A nanobody against a bacterial stress-response A/B barrel protein

The nanobody covers a helical stretch and a neighbouring strand on its target, a bacterial stress-response A/B barrel domain-containing protein. The helical part mixes hydrophobic side chains with charged ones, and the strand offers backbone groups for hydrogen bonding. Nothing here is measured; every structure and effect is predicted.

Target sequence: MFVHVVNFWLKKDLSEADRQKFVEGVKTLGNIESIKTFSVGPPAATDRPVIDRSYDFCELTVFDDAAGHDEYQVHPLHLKFIDDCKHLWEKVLIYDSESI

Starting nanobody: EVQLVESGGRLVRTGGSLRLSCAASGRTSSIFVVGWFRQAPGKEREVVAAINPASGAKWHADFVKGRFTISRDNAKNTVYLQMNSLKPEDTAVYYCAAFADGEGIQIFAYWGQGTQVTVSS

The predicted pose of the binder on its target:
């Protein structure tokens, strides 16, 4: 399995309309067929010192392999999301892993 | 930063062929996708094809499948769009865009100025 995790920090002064634009945009990525599991949401209610709760949204995408992730990267929905929404975030942090 | 220069657009007859080029310079190692987009007068810009320069993975829009092919030459930092069986509805300004990781945590999109393709009846 190839696991792609993206944490987004949105700009602090976004309007509710712009925040909703981001939410609608990131959800469209779930329509990309190579994704086997898709989730996007804010930090869960868990609160321990080792839990980083500083991000606004975490996107999880799981693929069968690296080729599935490659298809996601070149997909027009992914390019459209970046083009439409990149001005709404100030920071992203990505973790890519493959199952042992 | 990345600079992109498109070339190859011109007037051709229906059924003809063209090859567009997108030459990248600057910090090209940070590019993870290059795409071809087009915009016809009065229409929204649309994705035509995309490629990951490192892996070679490609995507083509349904309206160009079998007619257009995206490819790369990494030694020249150049991405191509081979356009065959051209139709009048392919008339548009064609743009190259590169999506790249910036310093730290940013993602940038860089756009060329566009190259005009005109397909006559």
């Amino acid at each position: 399995m190839f696991v792609h995790v993206v944490n987004f920090w949105l700009k602090k002064d976004l309007s509710e309309a712009d925040r909703q634009k981001f939410v609608e945009g990131v959800k469209t990525l779930g329509n990309i067929e190579s994704i086997k599991t898709f989730s996007v949401g804010p930090p869960a209610a868990t609160d321990r010192p080792v839990i980083d709760r500083s991000y606004d949204f975490c996107e999880l995408t799981v693929f069968d392999d690296a080729a599935g992730h490659d298809e996601y990267q070149v997909h027009p929905l992914h390019l459209k999301f970046i083009d439409d929404c990149k001005h709404l975030w100030e920071k992203v942090l990505i973790y890519d892993s493959e199952s042992i | 930063e990345v600079q992109l220069v498109e070339s190859g657009g011109r007037l051709v007859r229906t059924g003809g062929s063209l090859r567009l080029s997108c030459a990248a310079s600057g910090r090209t190692s940070s590019i993870f996708v290059v795409g071809w987009f087009r915009q016809a007068p009065g229409k929204e810009r649309e994705v035509v094809a995309a490629i990951n320069p490192a892996s070679g993975a490609k995507w083509h829009a349904d309206f160009v499948k079998g007619r257009f092919t995206i490819s790369r030459d990494n030694a020249k930092n150049t991405v191509y769009l081979q356009m065959n069986s051209l139709k009048p509805e392919d008339t548009a300004v064609y743009y190259c865009a590169a999506f790249a990781d910036g310093e730290g945590i940013q993602i940038f999109a860089y756009w060329g100025q566009g190259t005009q393709v005109t397909v006559s009846s």

Numbering runs sequentially along each chain, not by an antibody scheme. Each mutant is made from the template, the best nanobody so far, and compared with it.

The first mutation is A57V in CDR2, where alanine rests against target D70. This mutant's affinity is estimated to be close to that of the template, so alanine stays. Valine meets the same aspartate, and its extra carbons apparently offer little to a charged partner.

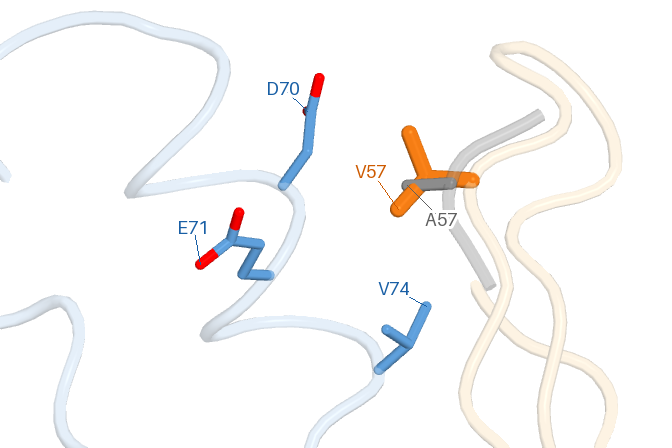
A57V beside target D70, E71 and V74, with the old side chain gray, the new one orange and target residues blue. Throughout, dashed lines are the polar contacts of just the one model drawn; only those that persist from model to model count as bonds in the text.

A57T replaces the same alanine beside target D70. Relative to the template, it is predicted to bind better, and it is carried forward. Threonine keeps the packing and adds a hydrogen bond to D70. Since the similarly shaped valine makes no difference, the hydroxyl is the likely cause.

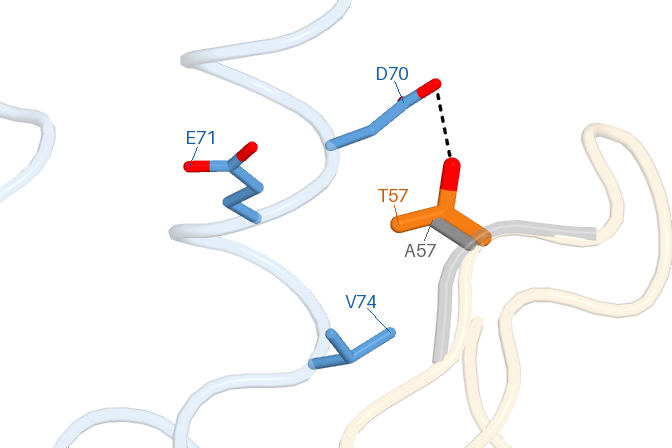
A57T beside target D70, E71 and V74.

F32L changes a CDR1 phenylalanine that lies against target I82. The predicted effect on binding is unfavorable. Leucine makes no lasting contact, probably because it lacks the ring's reach. Binder T57 also loses its bond to target D70, and binder I107 leaves target V92.

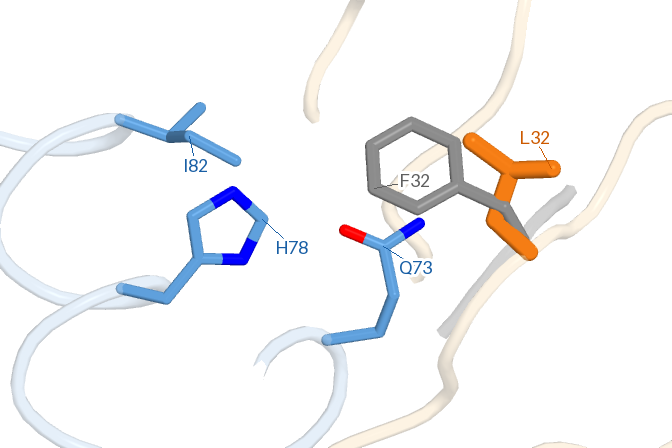
F32L with target Q73, H78 and I82.

A109V alters a CDR3 alanine that touches target K86. Estimated affinity is higher, and the template now carries A57T+A109V. Valine still meets K86, perhaps covering more of the lysine's hydrocarbon stem, and binder N52 gains a hydrogen bond to target D70.

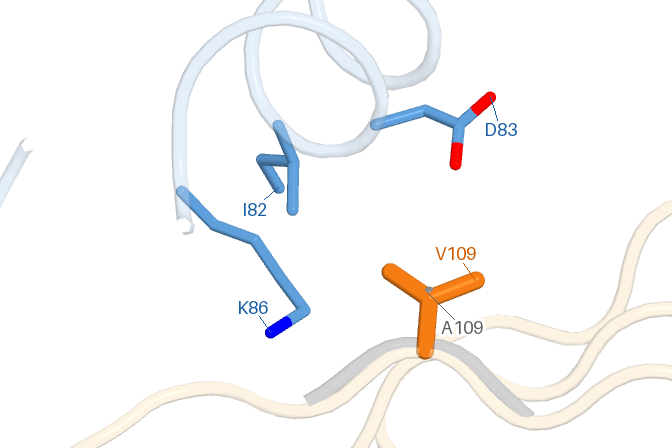
A109V with target I82, D83 and K86.

Next door, F108L replaces a ring that only grazes target K86. This mutant is expected to bind much as the template does and is not kept. Leucine is equally peripheral, and new packing between binder I107 and target I82 brings no evident benefit.

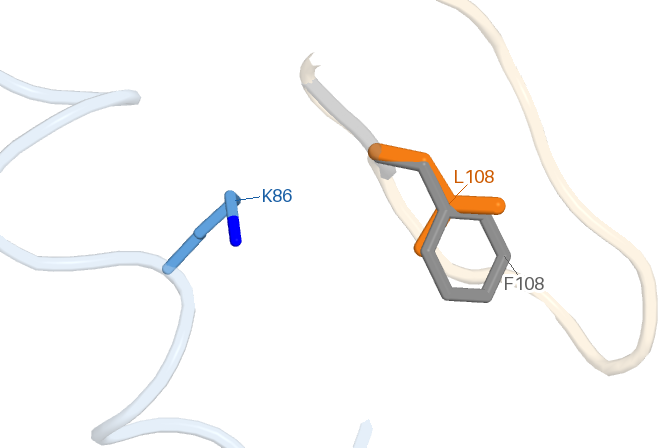
F108L near target K86.

F32L is now made on the A57T+A109V template, again replacing the ring against target I82. The prediction for binding is unfavorable. Leucine once more finds no stable partner, and this time nothing else is lost, which points to the ring's own contact as the reason.

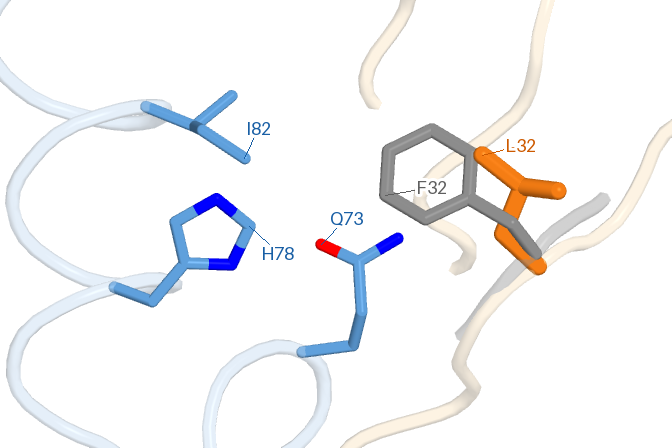
F32L with target Q73, H78 and I82.

S55D changes a CDR2 serine that hydrogen-bonds to target D70. Its affinity is estimated to be lower than the template's. The new aspartate puts a negative charge near D70, and repulsion plausibly unsettles the area: binder N52 and T57 lose their bonds to D70, and binder V33 leaves target Q73.

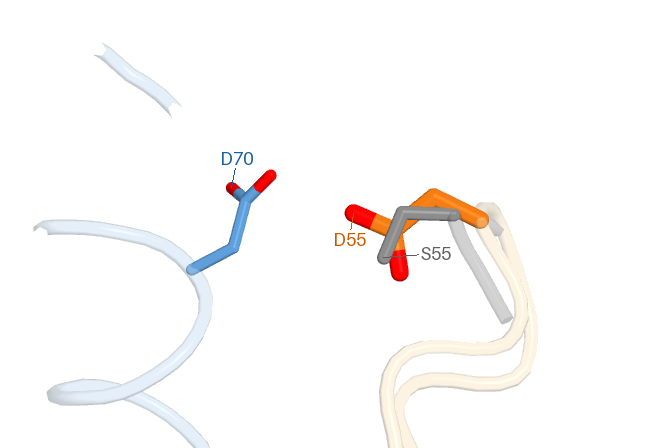
S55D beside target D70.

V33L lengthens a CDR1 valine nestled among target Q73, V74 and L79. Relative to the template, it is predicted to bind far worse. Leucine keeps Q73 and V74 but loses L79, which now meets binder F37 and A50. The rearrangement suggests that the space is too tight for a longer side chain.

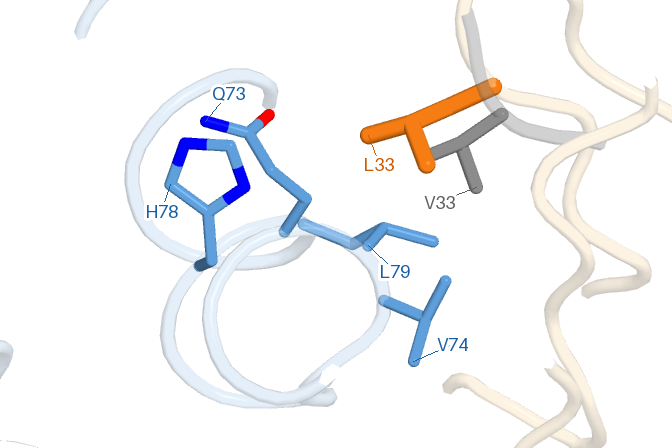
V33L among target Q73, V74, H78 and L79.

F99L replaces a CDR3 phenylalanine spanning target L79 and I82. The computed effect on binding is strongly unfavorable. Leucine reaches only I82, binder F32 shifts from target I82 to Q73, and binder F37 picks up target L79. The broad ring seems to organize this hydrophobic patch.

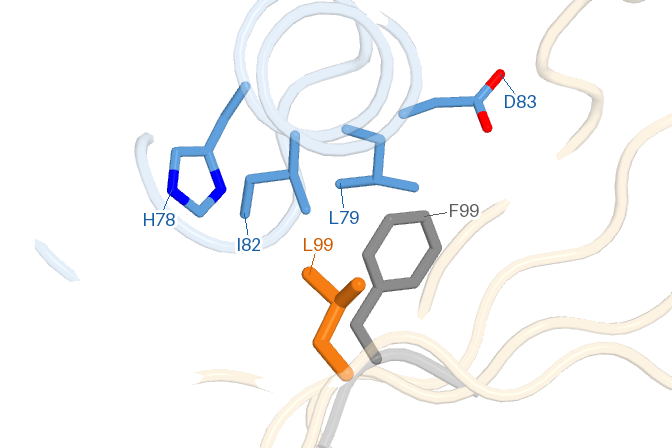
F99L with target H78, L79, I82 and D83.

V109Y exchanges the valine resting on target K86. Affinity is estimated to fall far below the template's. Tyrosine touches target D83 as well as K86, while binder N52 loses its bond to target D70. Given the gain from alanine to valine, the site probably welcomes modest bulk but cannot comfortably fit a ring.

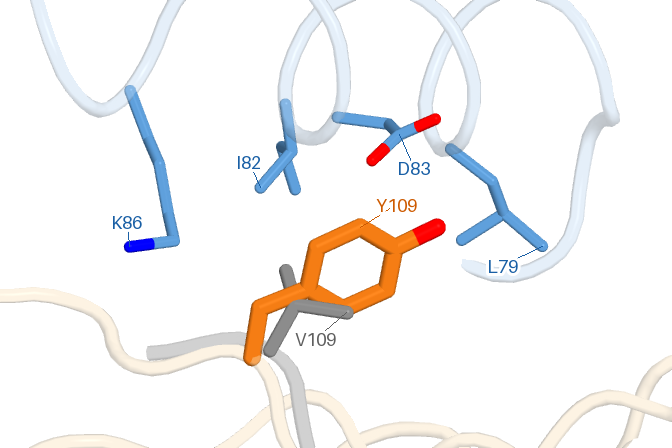
V109Y with target L79, I82, D83 and K86.

F108T puts a small polar residue in place of the ring that brushes target K86. It is expected to bind about the same, leaving the template unchanged. Threonine hardly meets K86 either, and binder A50 loses contact with target V74. As with leucine, the result suggests that this side chain contributes little.

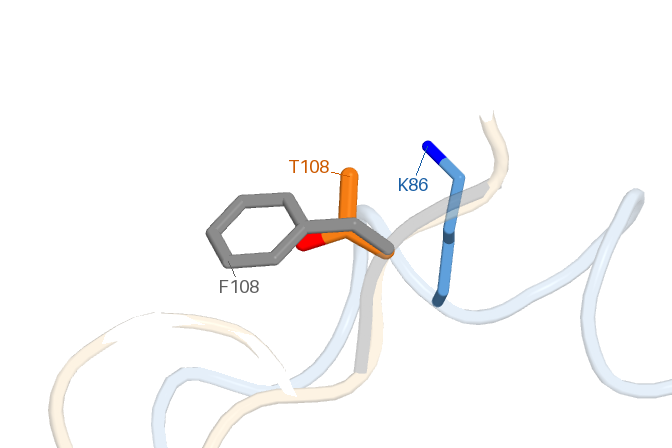
F108T near target K86.

W59Y changes a CDR2 tryptophan lying across target V74 and P76. No appreciable effect on binding is predicted, and tryptophan stays. Tyrosine covers the same residues, so a smaller ring appears sufficient, although binder N52 loses its bond to target D70.

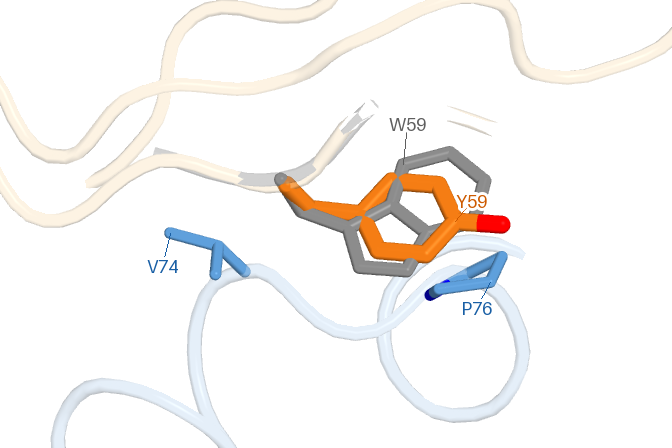
W59Y against target V74 and P76.

I105Y alters a CDR3 isoleucine that touches target K91, V92 and L93 and forms a backbone hydrogen bond with V92. Its estimated affinity is higher than the template's, and it joins A57T+A109V. Tyrosine keeps the backbone bond and the K91 and L93 contacts but no longer packs against V92. A flat ring may suit this strand surface, though the contacts alone do not explain the gain.

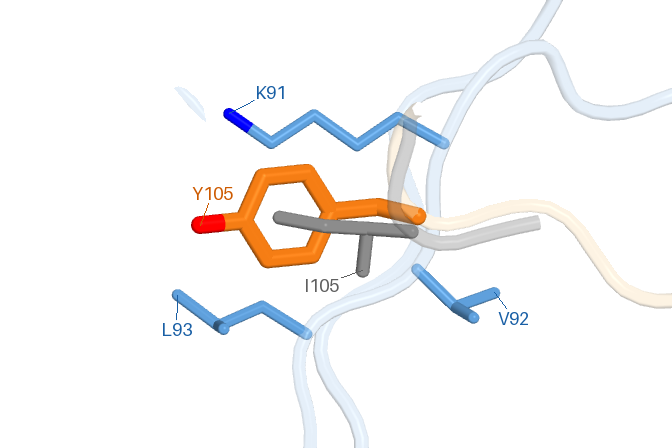
I105Y along target K91, V92 and L93.

K58T replaces a CDR2 lysine with only a glancing approach to target V74. Relative to the new template, it is predicted to bind about the same and is not retained. Threonine is just as marginal, suggesting that the interface does not rely on this charge.

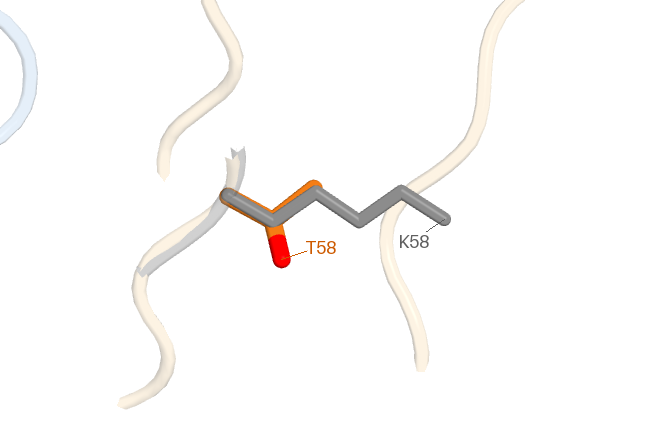
K58T, with no target residue near enough to be drawn.

I51W enlarges a CDR2 isoleucine that scarcely reaches target V74. The modelled effect on binding is neutral, so isoleucine remains. Tryptophan also stays at the fringe. Binder V33 loses target Q73 and V74, and binder S55 trades its hydrogen bond to target D70 for packing; why these shifts cost so little is unclear.

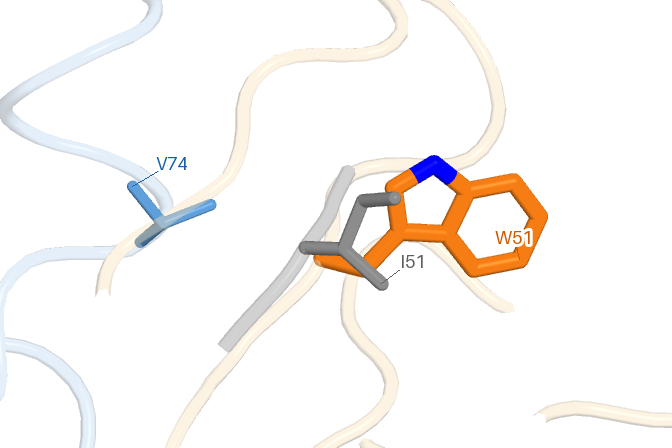
I51W near target V74.

G104R adds a long, positive side chain at a CDR3 glycine that skims target E90. Affinity is estimated to be close to the template's, and glycine stays. Arginine hardly engages E90, so the opposite charges apparently form no useful pair.

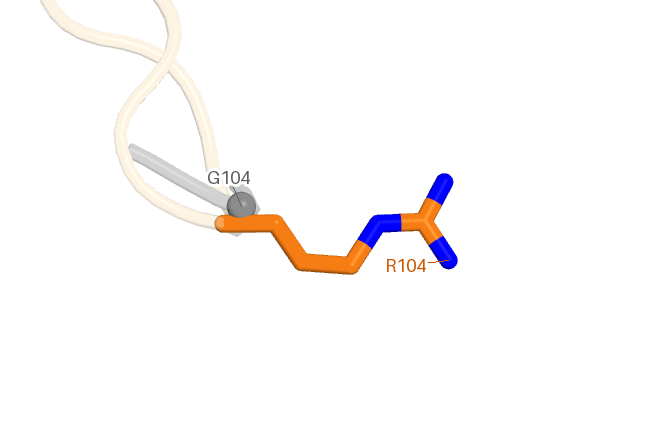
G104R, with no target residue near enough to be drawn.

I51V trims the isoleucine at the margin of target V74. It is expected to bind like the template and is not adopted. Valine makes equally slight contact, and the tolerance of both smaller and larger residues suggests a position outside the working interface.

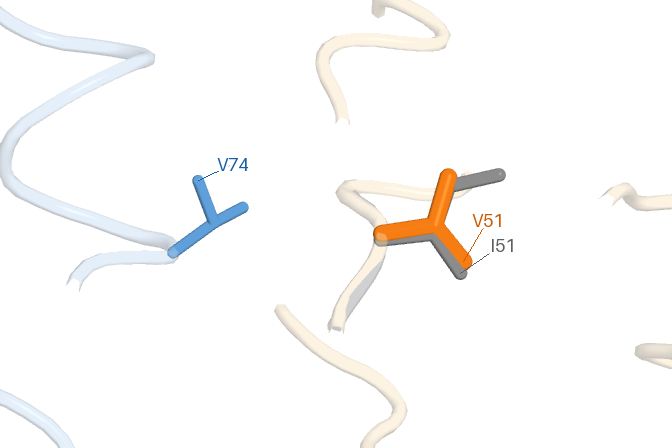
I51V near target V74.

The best design overall is A57T+A109V+I105Y. It is predicted to bind far better than the starting nanobody, and its interface is modelled with confidence.

Final nanobody: EVQLVESGGRLVRTGGSLRLSCAASGRTSSIFVVGWFRQAPGKEREVVAAINPASGTKWHADFVKGRFTISRDNAKNTVYLQMNSLKPEDTAVYYCAAFADGEGYQIFVYWGQGTQVTVSS

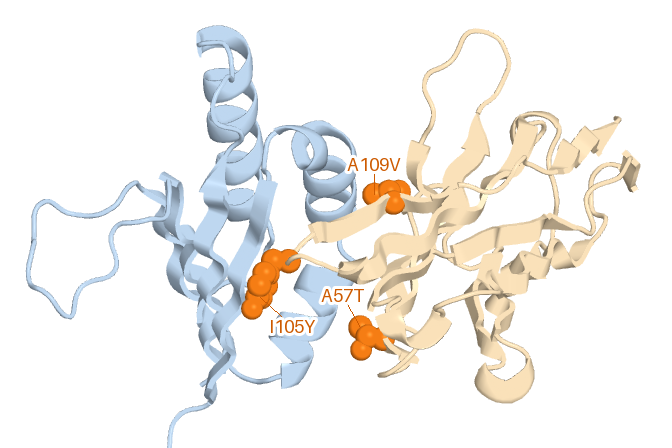
The final complex, with the target pale blue, the binder pale orange and the side chains changed by A57T+A109V+I105Y as orange spheres.

The predictions favor a closely fitted hydrophobic centre over the target's helical surface. Binder V33 sits among target Q73, V74 and L79, binder F99 spans target L79 and I82, and binder F32 also covers I82. Leucine is predicted to be a poor substitute at each, especially 33 and 99. At binder position 59, either tryptophan or tyrosine serves over target V74 and P76.

Around that centre, the predictions favor neutral hydrogen-bond donors, binder S55 and T57, facing target D70, and a compact valine at binder 109 against target K86. Along the strand they prefer tyrosine at binder 105, with its backbone bonded to target V92, while binder Q106 bonds to the backbone of target E90 and binder I107 rests on V92. The changes to avoid here are a negative charge at binder 55 and a bulky ring at 109. Binder positions 51, 58, 104 and 108 appear indifferent to the substitutions tried.